Sequence variants of a nanobody designed against 7,8-dihydroneopterin aldolase

The target is 7,8-dihydroneopterin aldolase from Burkholderiales: MPTRRIFISGLALDARIGILEHERRATQPLHIDAEFDIDIMRNVDDHDIHSVLDYRRLREAIVEECTQAHVNLIETLTEQVAARLLADFDEIRSLRLRISKPMAFSDCAAVGVEIQISR

The starting nanobody, numbered sequentially along its chain, is: EVQLVESGGGLVQPGRSLTLSCAASGFTIDKYGMGWYRQAPGKQRELVAAIILFVTNYADSVKGRFTISRDNAKNSIYLQMNSLRPEDTALYYCALSRRNLSFLPESNVDYWGQGTQVTVSS

Folding the sequences together gives this model.
Amino acid sequence: MPTRRIFISGLALDARIGILEHERRATQPLHIDAEFDIDIMRNVDDHDIHSVLDYRRLREAIVEECTQAHVNLIETLTEQVAARLLADFDEIRSLRLRISKPMAFSDCAAVGVEIQISR
Amino acid sequence: EVQLVESGGGLVQPGRSLTLSCAASGFTIDKYGMGWYRQAPGKQRELVAAIILFVTNYADSVKGRFTISRDNAKNSIYLQMNSLRPEDTALYYCALSRRNLSFLPESNVDYWGQGTQVTVSS
């Protein structure tokens, strides 16, 4: 079955995340990478944006989840974002989602969590 | 016609447990954000617990004592309330949102139940 992959790469945002005292008092940068596998089940209509899954809605959902409240563990945030995406978008057959802290260690480019969920 | 019907409230002694139920009709809840809010006399309504798919969230004041769950076959959610305290006394509302934010903000709630009273006192 052919599939289309929509991707969001390097989405940067500031979030309140972490258990450390300085993390509780301020935001820090997060980087989000996501891939969405969608079954190609309908014709794309060049004159109808509704014939495709709108990546602006995907981005908006990610941003809303990451910025609505303080979250202690990046694992928790990653699951919250994944659940939101799967709940809002029935079209997603599978999701790979990575959330990274680029400022966590001076000797790493980033550390983070990645999950893969299929329907 | 969407309806949310709460049950299970009552008067209990501190330290005891209650289970609240919310049965939904006119709407299949399986993929939508649902949760419990409460309002104590003289206070603002506050989120207690929310559930969406495999994710649950709790107010700090109830973490470790309360558990939200969902039974899709019964189109219902539940709130297991253990180790009840007098400060848990409130009117408890079932809430449903089609916008699926993990903390179920009050502004996103599309449907409310009538509420069920929980009173914790000696």

All structures described here are predicted, and each statement about binding rests on a computed assessment of the interface, not on measurement.

The first step applies F54D/F103H to the starting design, which serves as the baseline. In the binder, Phe54 of CDR2 lies against target Glu79, Ala82, Ala83 and Ile117, while Phe103 of CDR3 rests on target Gln68 and Ala69. The result is a large predicted loss, and the pair is discarded. The model cannot place the variant reliably. A carboxylate at position 54 would probably suit neither the nonpolar patch nor the neighbouring Glu79, although the effects of the two mutations cannot be separated.

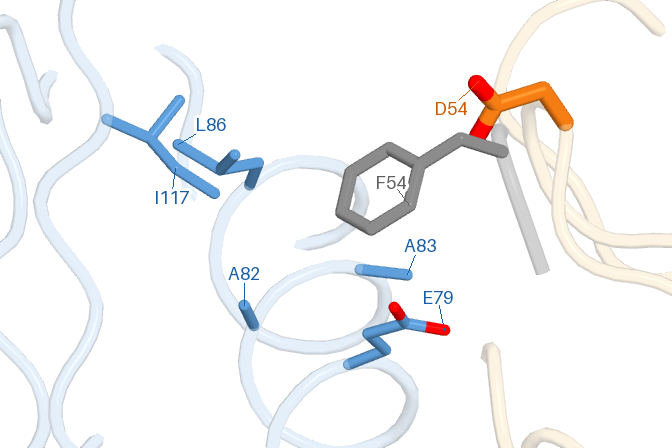
F54D, with the old side chain in gray, the new one in orange, and target Glu79, Ala82, Ala83, Leu86 and Ile117 in blue. Dashes in these pictures mark polar contacts in a single prediction; some don't hold up in repeat predictions, and the text doesn't count them.

The second step, S102P, replaces a CDR3 serine that hydrogen-bonds to target Glu65 through both backbone and side chain and also touches Gln80. It is predicted to be severely damaging and is not kept. No dependable binding mode emerges. Proline has neither a hydroxyl nor a backbone NH and restricts the shape of a loop, so it probably cannot engage Glu65 as serine does.

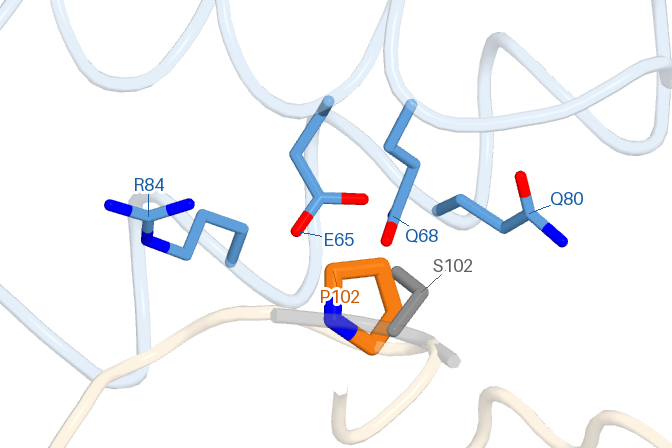
S102P overlaid on the baseline pose, with target Glu65, Gln68, Gln80 and Arg84.

Next, F103L exchanges the binder ring that meets the target loop residues Gln68 and Ala69 for an aliphatic side chain. By the model, this variant is much less likely to bind, and the baseline stands. Its position on the target is uncertain, so no new contacts can be assigned. Hydrophobic character alone appears insufficient at this site.

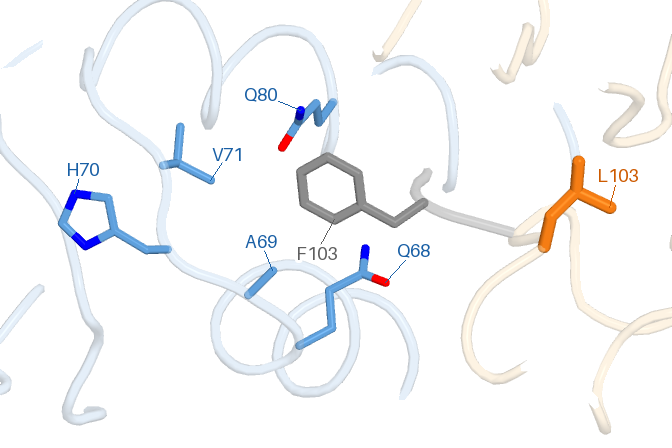
F103L overlaid on the baseline pose, near target Gln68, Ala69, His70 and Val71.

In the fourth step, P105A alters a CDR3 proline that only grazes target Gln68. The mutation is predicted to be highly deleterious, so proline stays. The variant has no well-defined pose, which so marginal a contact does not explain. One possibility is that the proline ring holds the preceding loop residues in their binding conformation.

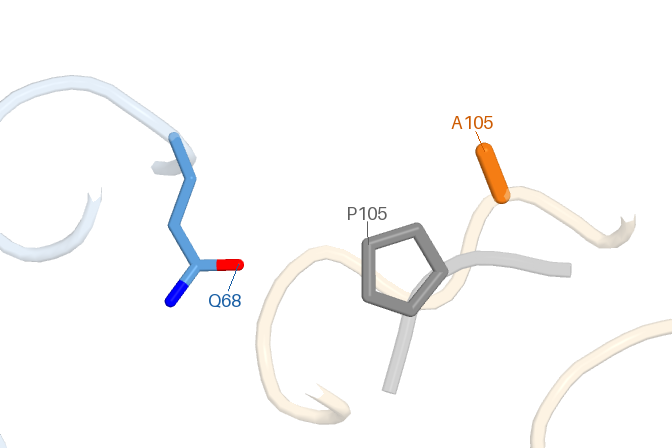
P105A overlaid on the baseline pose, beside target Gln68.

The fifth step, F54L/S102G, changes both the binder ring that covers target Glu79, Ala82, Ala83 and Ile117 and the serine that bonds to target Glu65. A large predicted loss follows, and neither mutation is retained. The model finds no convincing complex. Leucine offers less surface than phenylalanine and glycine has no hydroxyl, so either could contribute.

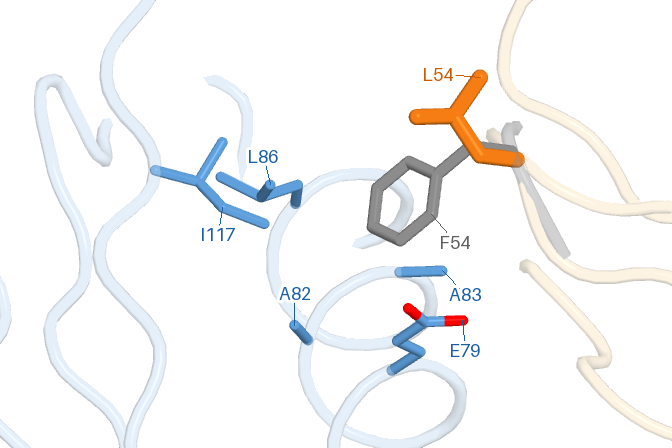
F54L overlaid on the baseline pose, with target Glu79, Ala82, Ala83, Leu86 and Ile117.

In the sixth step, N100R replaces a CDR3 asparagine that sits against target Ala87 and hydrogen-bonds to Asp88. The change is predicted to be very harmful and is dropped. The variant cannot be positioned with confidence. Although arginine could in principle pair with Asp88, it may be too long for the site, and it would bring positive charge near target Arg84.

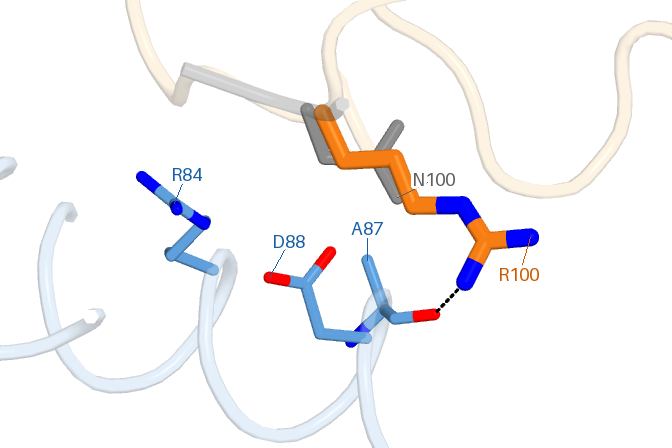
N100R with target Arg84, Ala87 and Asp88.

The seventh step makes S102G alone, removing the binder side chain that bonds to target Glu65 and touches Gln80. The model rates this variant far less likely to bind, and Ser102 remains. No reliable pose is obtained, probably because the hydroxyl is missing and the loop is more flexible. This mutation is thus sufficient for a loss like that of F54L/S102G, leaving the effect of F54L itself unknown.

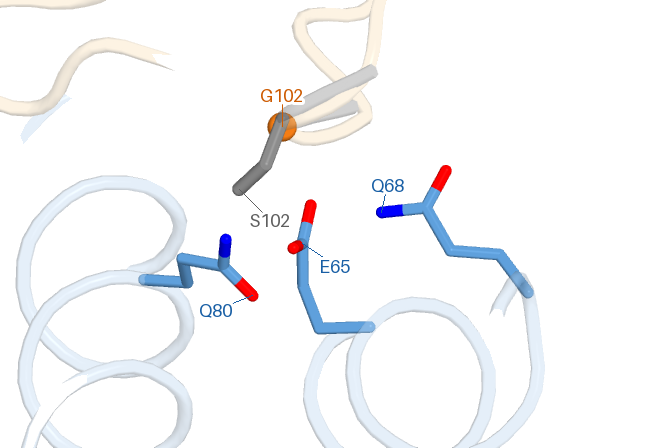
S102G overlaid on the baseline pose, with target Glu65, Gln68 and Gln80.

The eighth step, F103I, again replaces the binder phenylalanine resting on target Gln68 and Ala69. It is predicted to be beneficial, and the variant becomes the baseline. Ile103 keeps the contact with Gln68 but not with Ala69, and the adjacent Ser102 gains a hydrogen bond to Gln68. Since leucine has the same size and fares much worse, shape is the likely distinction: branching at the β-carbon may settle the loop in a way that favors the serine's bonds.

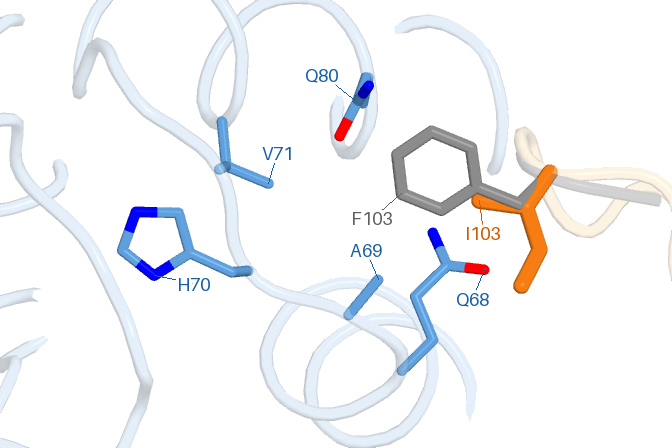
F103I near target Gln68, Ala69, His70 and Val71.

On this baseline, K31W replaces a CDR1 lysine that lies against target Asp90 and forms a salt bridge with it. The outcome is a large predicted loss, and the mutation is set aside. The model no longer settles on a binding mode. Tryptophan cannot form the salt bridge, and its rigid bulk may fit poorly beside this acidic loop residue.

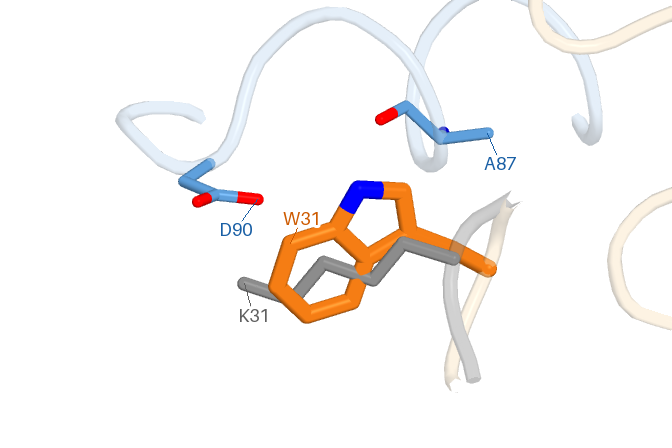
K31W overlaid on the baseline pose, with target Ala87 and Asp90.

The tenth step repeats F54L/S102G in the presence of Ile103. Binder Phe54 covers the same patch as before, while Ser102 now bonds to target Gln68 as well as Glu65. The pair is again predicted to be strongly deleterious, leaving the baseline unchanged. No trustworthy complex results, suggesting that Ile103 cannot compensate for the side chains removed.

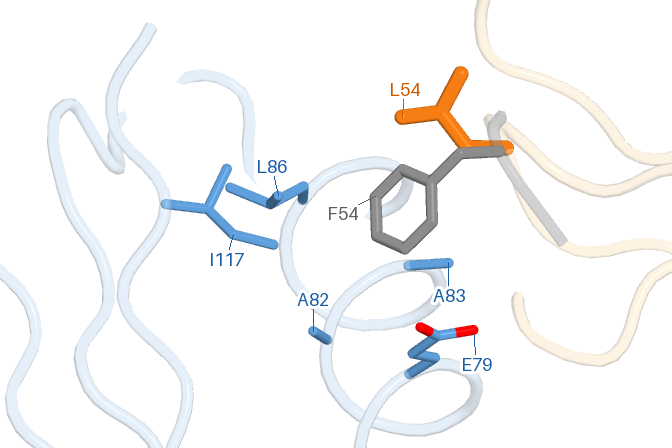
F54L overlaid on the pose of the Ile103 baseline, with target Glu79, Ala82, Ala83, Leu86 and Ile117.

In the eleventh step, I52L shifts the branch point of a CDR2 side chain that touches target Ala87. This is predicted to be advantageous and is carried forward with Ile103. Leu52 reaches target Arg84 as well as Ala87, and binder Phe54 extends its contacts to Leu86. Binder Asn100 gives up its contact with Ala87 and gains a backbone hydrogen bond to Arg84, while binder Arg99 no longer sits close to that positively charged residue. The benefit plausibly comes from a better fit and less repulsion around Arg84.

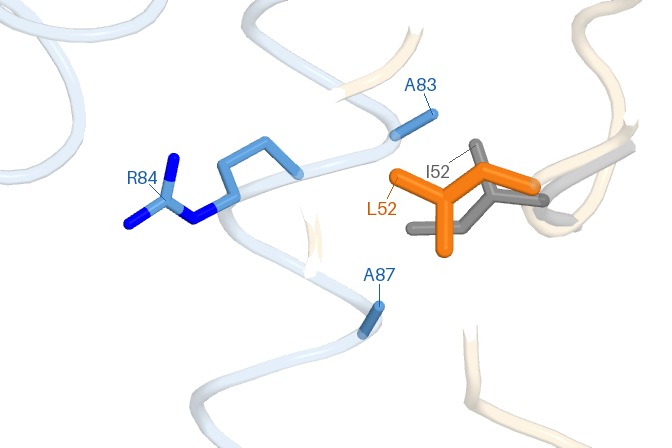
I52L with target Ala83, Arg84 and Ala87.

The twelfth step applies N100R to the new baseline, where binder Asn100 bonds to target Arg84 through its backbone and to Asp88 through its side chain. Once more the predicted loss is large, and asparagine is kept. The variant lacks a credible pose. The same result in two backgrounds suggests that arginine itself is a poor match for the site.

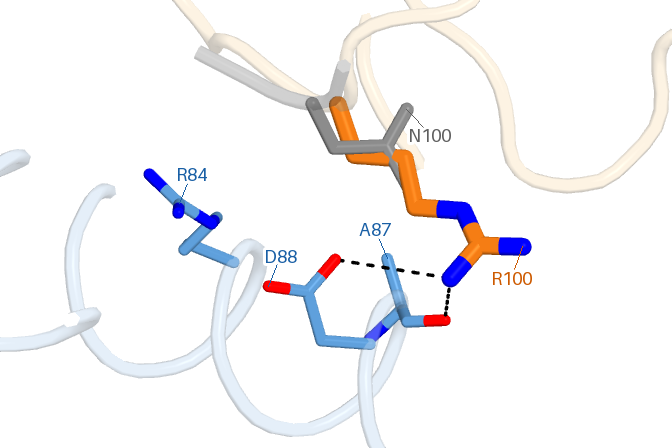
N100R in the Leu52 background, with target Arg84, Ala87 and Asp88.

The thirteenth step is K31R/L101S. In the baseline, binder Lys31 forms a salt bridge with target Asp90, and Leu101 of CDR3 lies against target Glu64 and Gln68. Together the mutations give a large predicted gain, and both enter the baseline. Arg31 hydrogen-bonds to the backbone of target Ala87 in place of the salt bridge, and Ser101 hydrogen-bonds to Gln68. The guanidinium group is a good donor for a backbone carbonyl, and serine may suit these polar surroundings better than leucine, but neither mutation is tested alone, so the credit belongs to the pair.

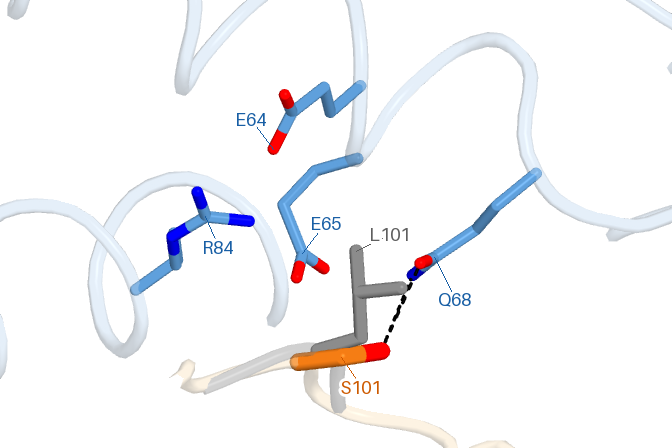
L101S with target Glu64, Glu65, Gln68 and Arg84.

In the fourteenth step, F54M puts a flexible side chain in place of the binder ring, which now contacts target Glu79, Ala82, Ala83, Leu86 and Ile117. The mutation is predicted to be harmful and is not adopted. Met54 makes no consistent contact with the target. A broad, rigid ring probably spans this patch between helix and strand better than a slender chain can.

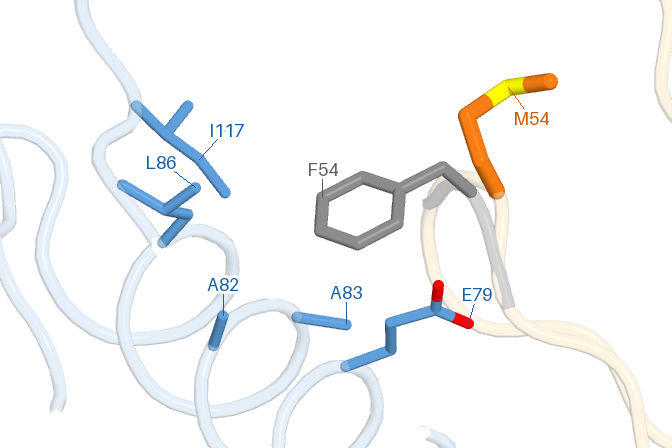
F54M with target Glu79, Ala82, Ala83, Leu86 and Ile117.

The fifteenth step, N100T, substitutes a shorter polar residue for the binder asparagine that bonds to target Arg84 and Asp88. By the model, binding becomes much less likely, and the baseline is retained. Thr100 preserves the backbone bond to Arg84 but not the bond to Asp88. Elsewhere, binder Arg31 loses its bond to Ala87 and Phe54 its contact with Leu86, although Leu52 gains a contact with Ala83. The asparagine amide therefore seems to have the reach needed for Asp88, and may help to seat the other loops.

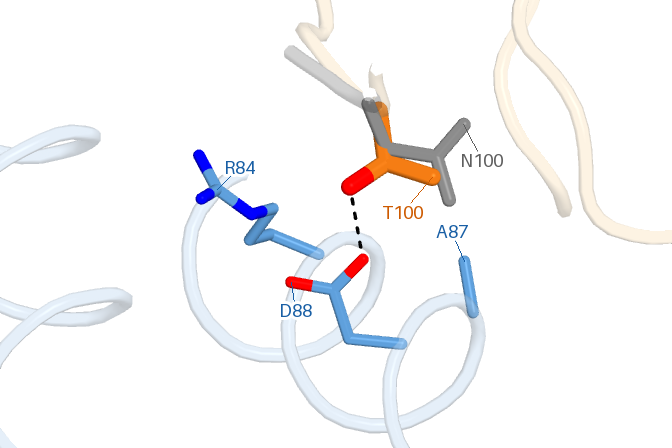
N100T with target Arg84, Ala87 and Asp88.

The best design in the series carries K31R/I52L/L101S/F103I, has a confidently modelled interface and represents a large predicted gain over the start. Its sequence is: EVQLVESGGGLVQPGRSLTLSCAASGFTIDRYGMGWYRQAPGKQRELVAAILLFVTNYADSVKGRFTISRDNAKNSIYLQMNSLRPEDTALYYCALSRRNSSILPESNVDYWGQGTQVTVSS

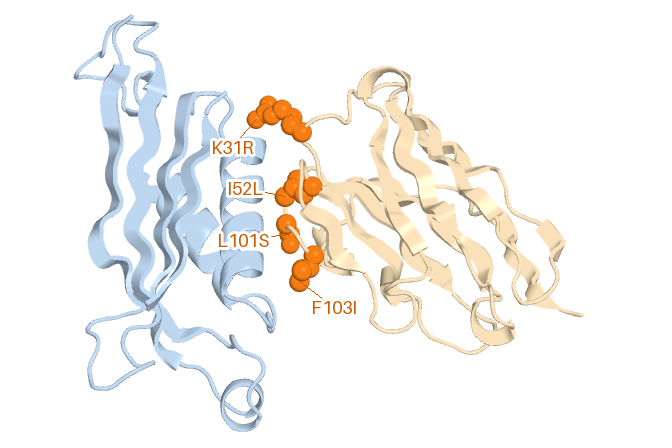
The whole final complex, with the target in pale blue, the binder in pale orange and the side chains that differ from the start as orange spheres.

Taken together, the predictions favor a binder that covers the target's helical surface from Glu79 to Ala87 with nonpolar CDR2 side chains. Leu52, Leu53, Phe54 and Val55 supply this face, with leucine preferred to isoleucine at position 52 and an aromatic ring at position 54 reaching target Ile117. Around it, they favor well-placed hydrogen bonds: binder Asn100 to target Arg84 and Asp88, and binder Ser102 to target Glu65 and Gln68. Arg31 and Ser101, favored as a pair, add bonds to the target's Ala87 backbone and to Gln68, against which β-branched Ile103 also rests.

The same predictions argue against tryptophan at binder position 31, methionine at 54, arginine or threonine at 100, glycine or proline at 102, and leucine at 103. They also favor keeping Pro105 over alanine, despite how little of the target it touches in the starting design.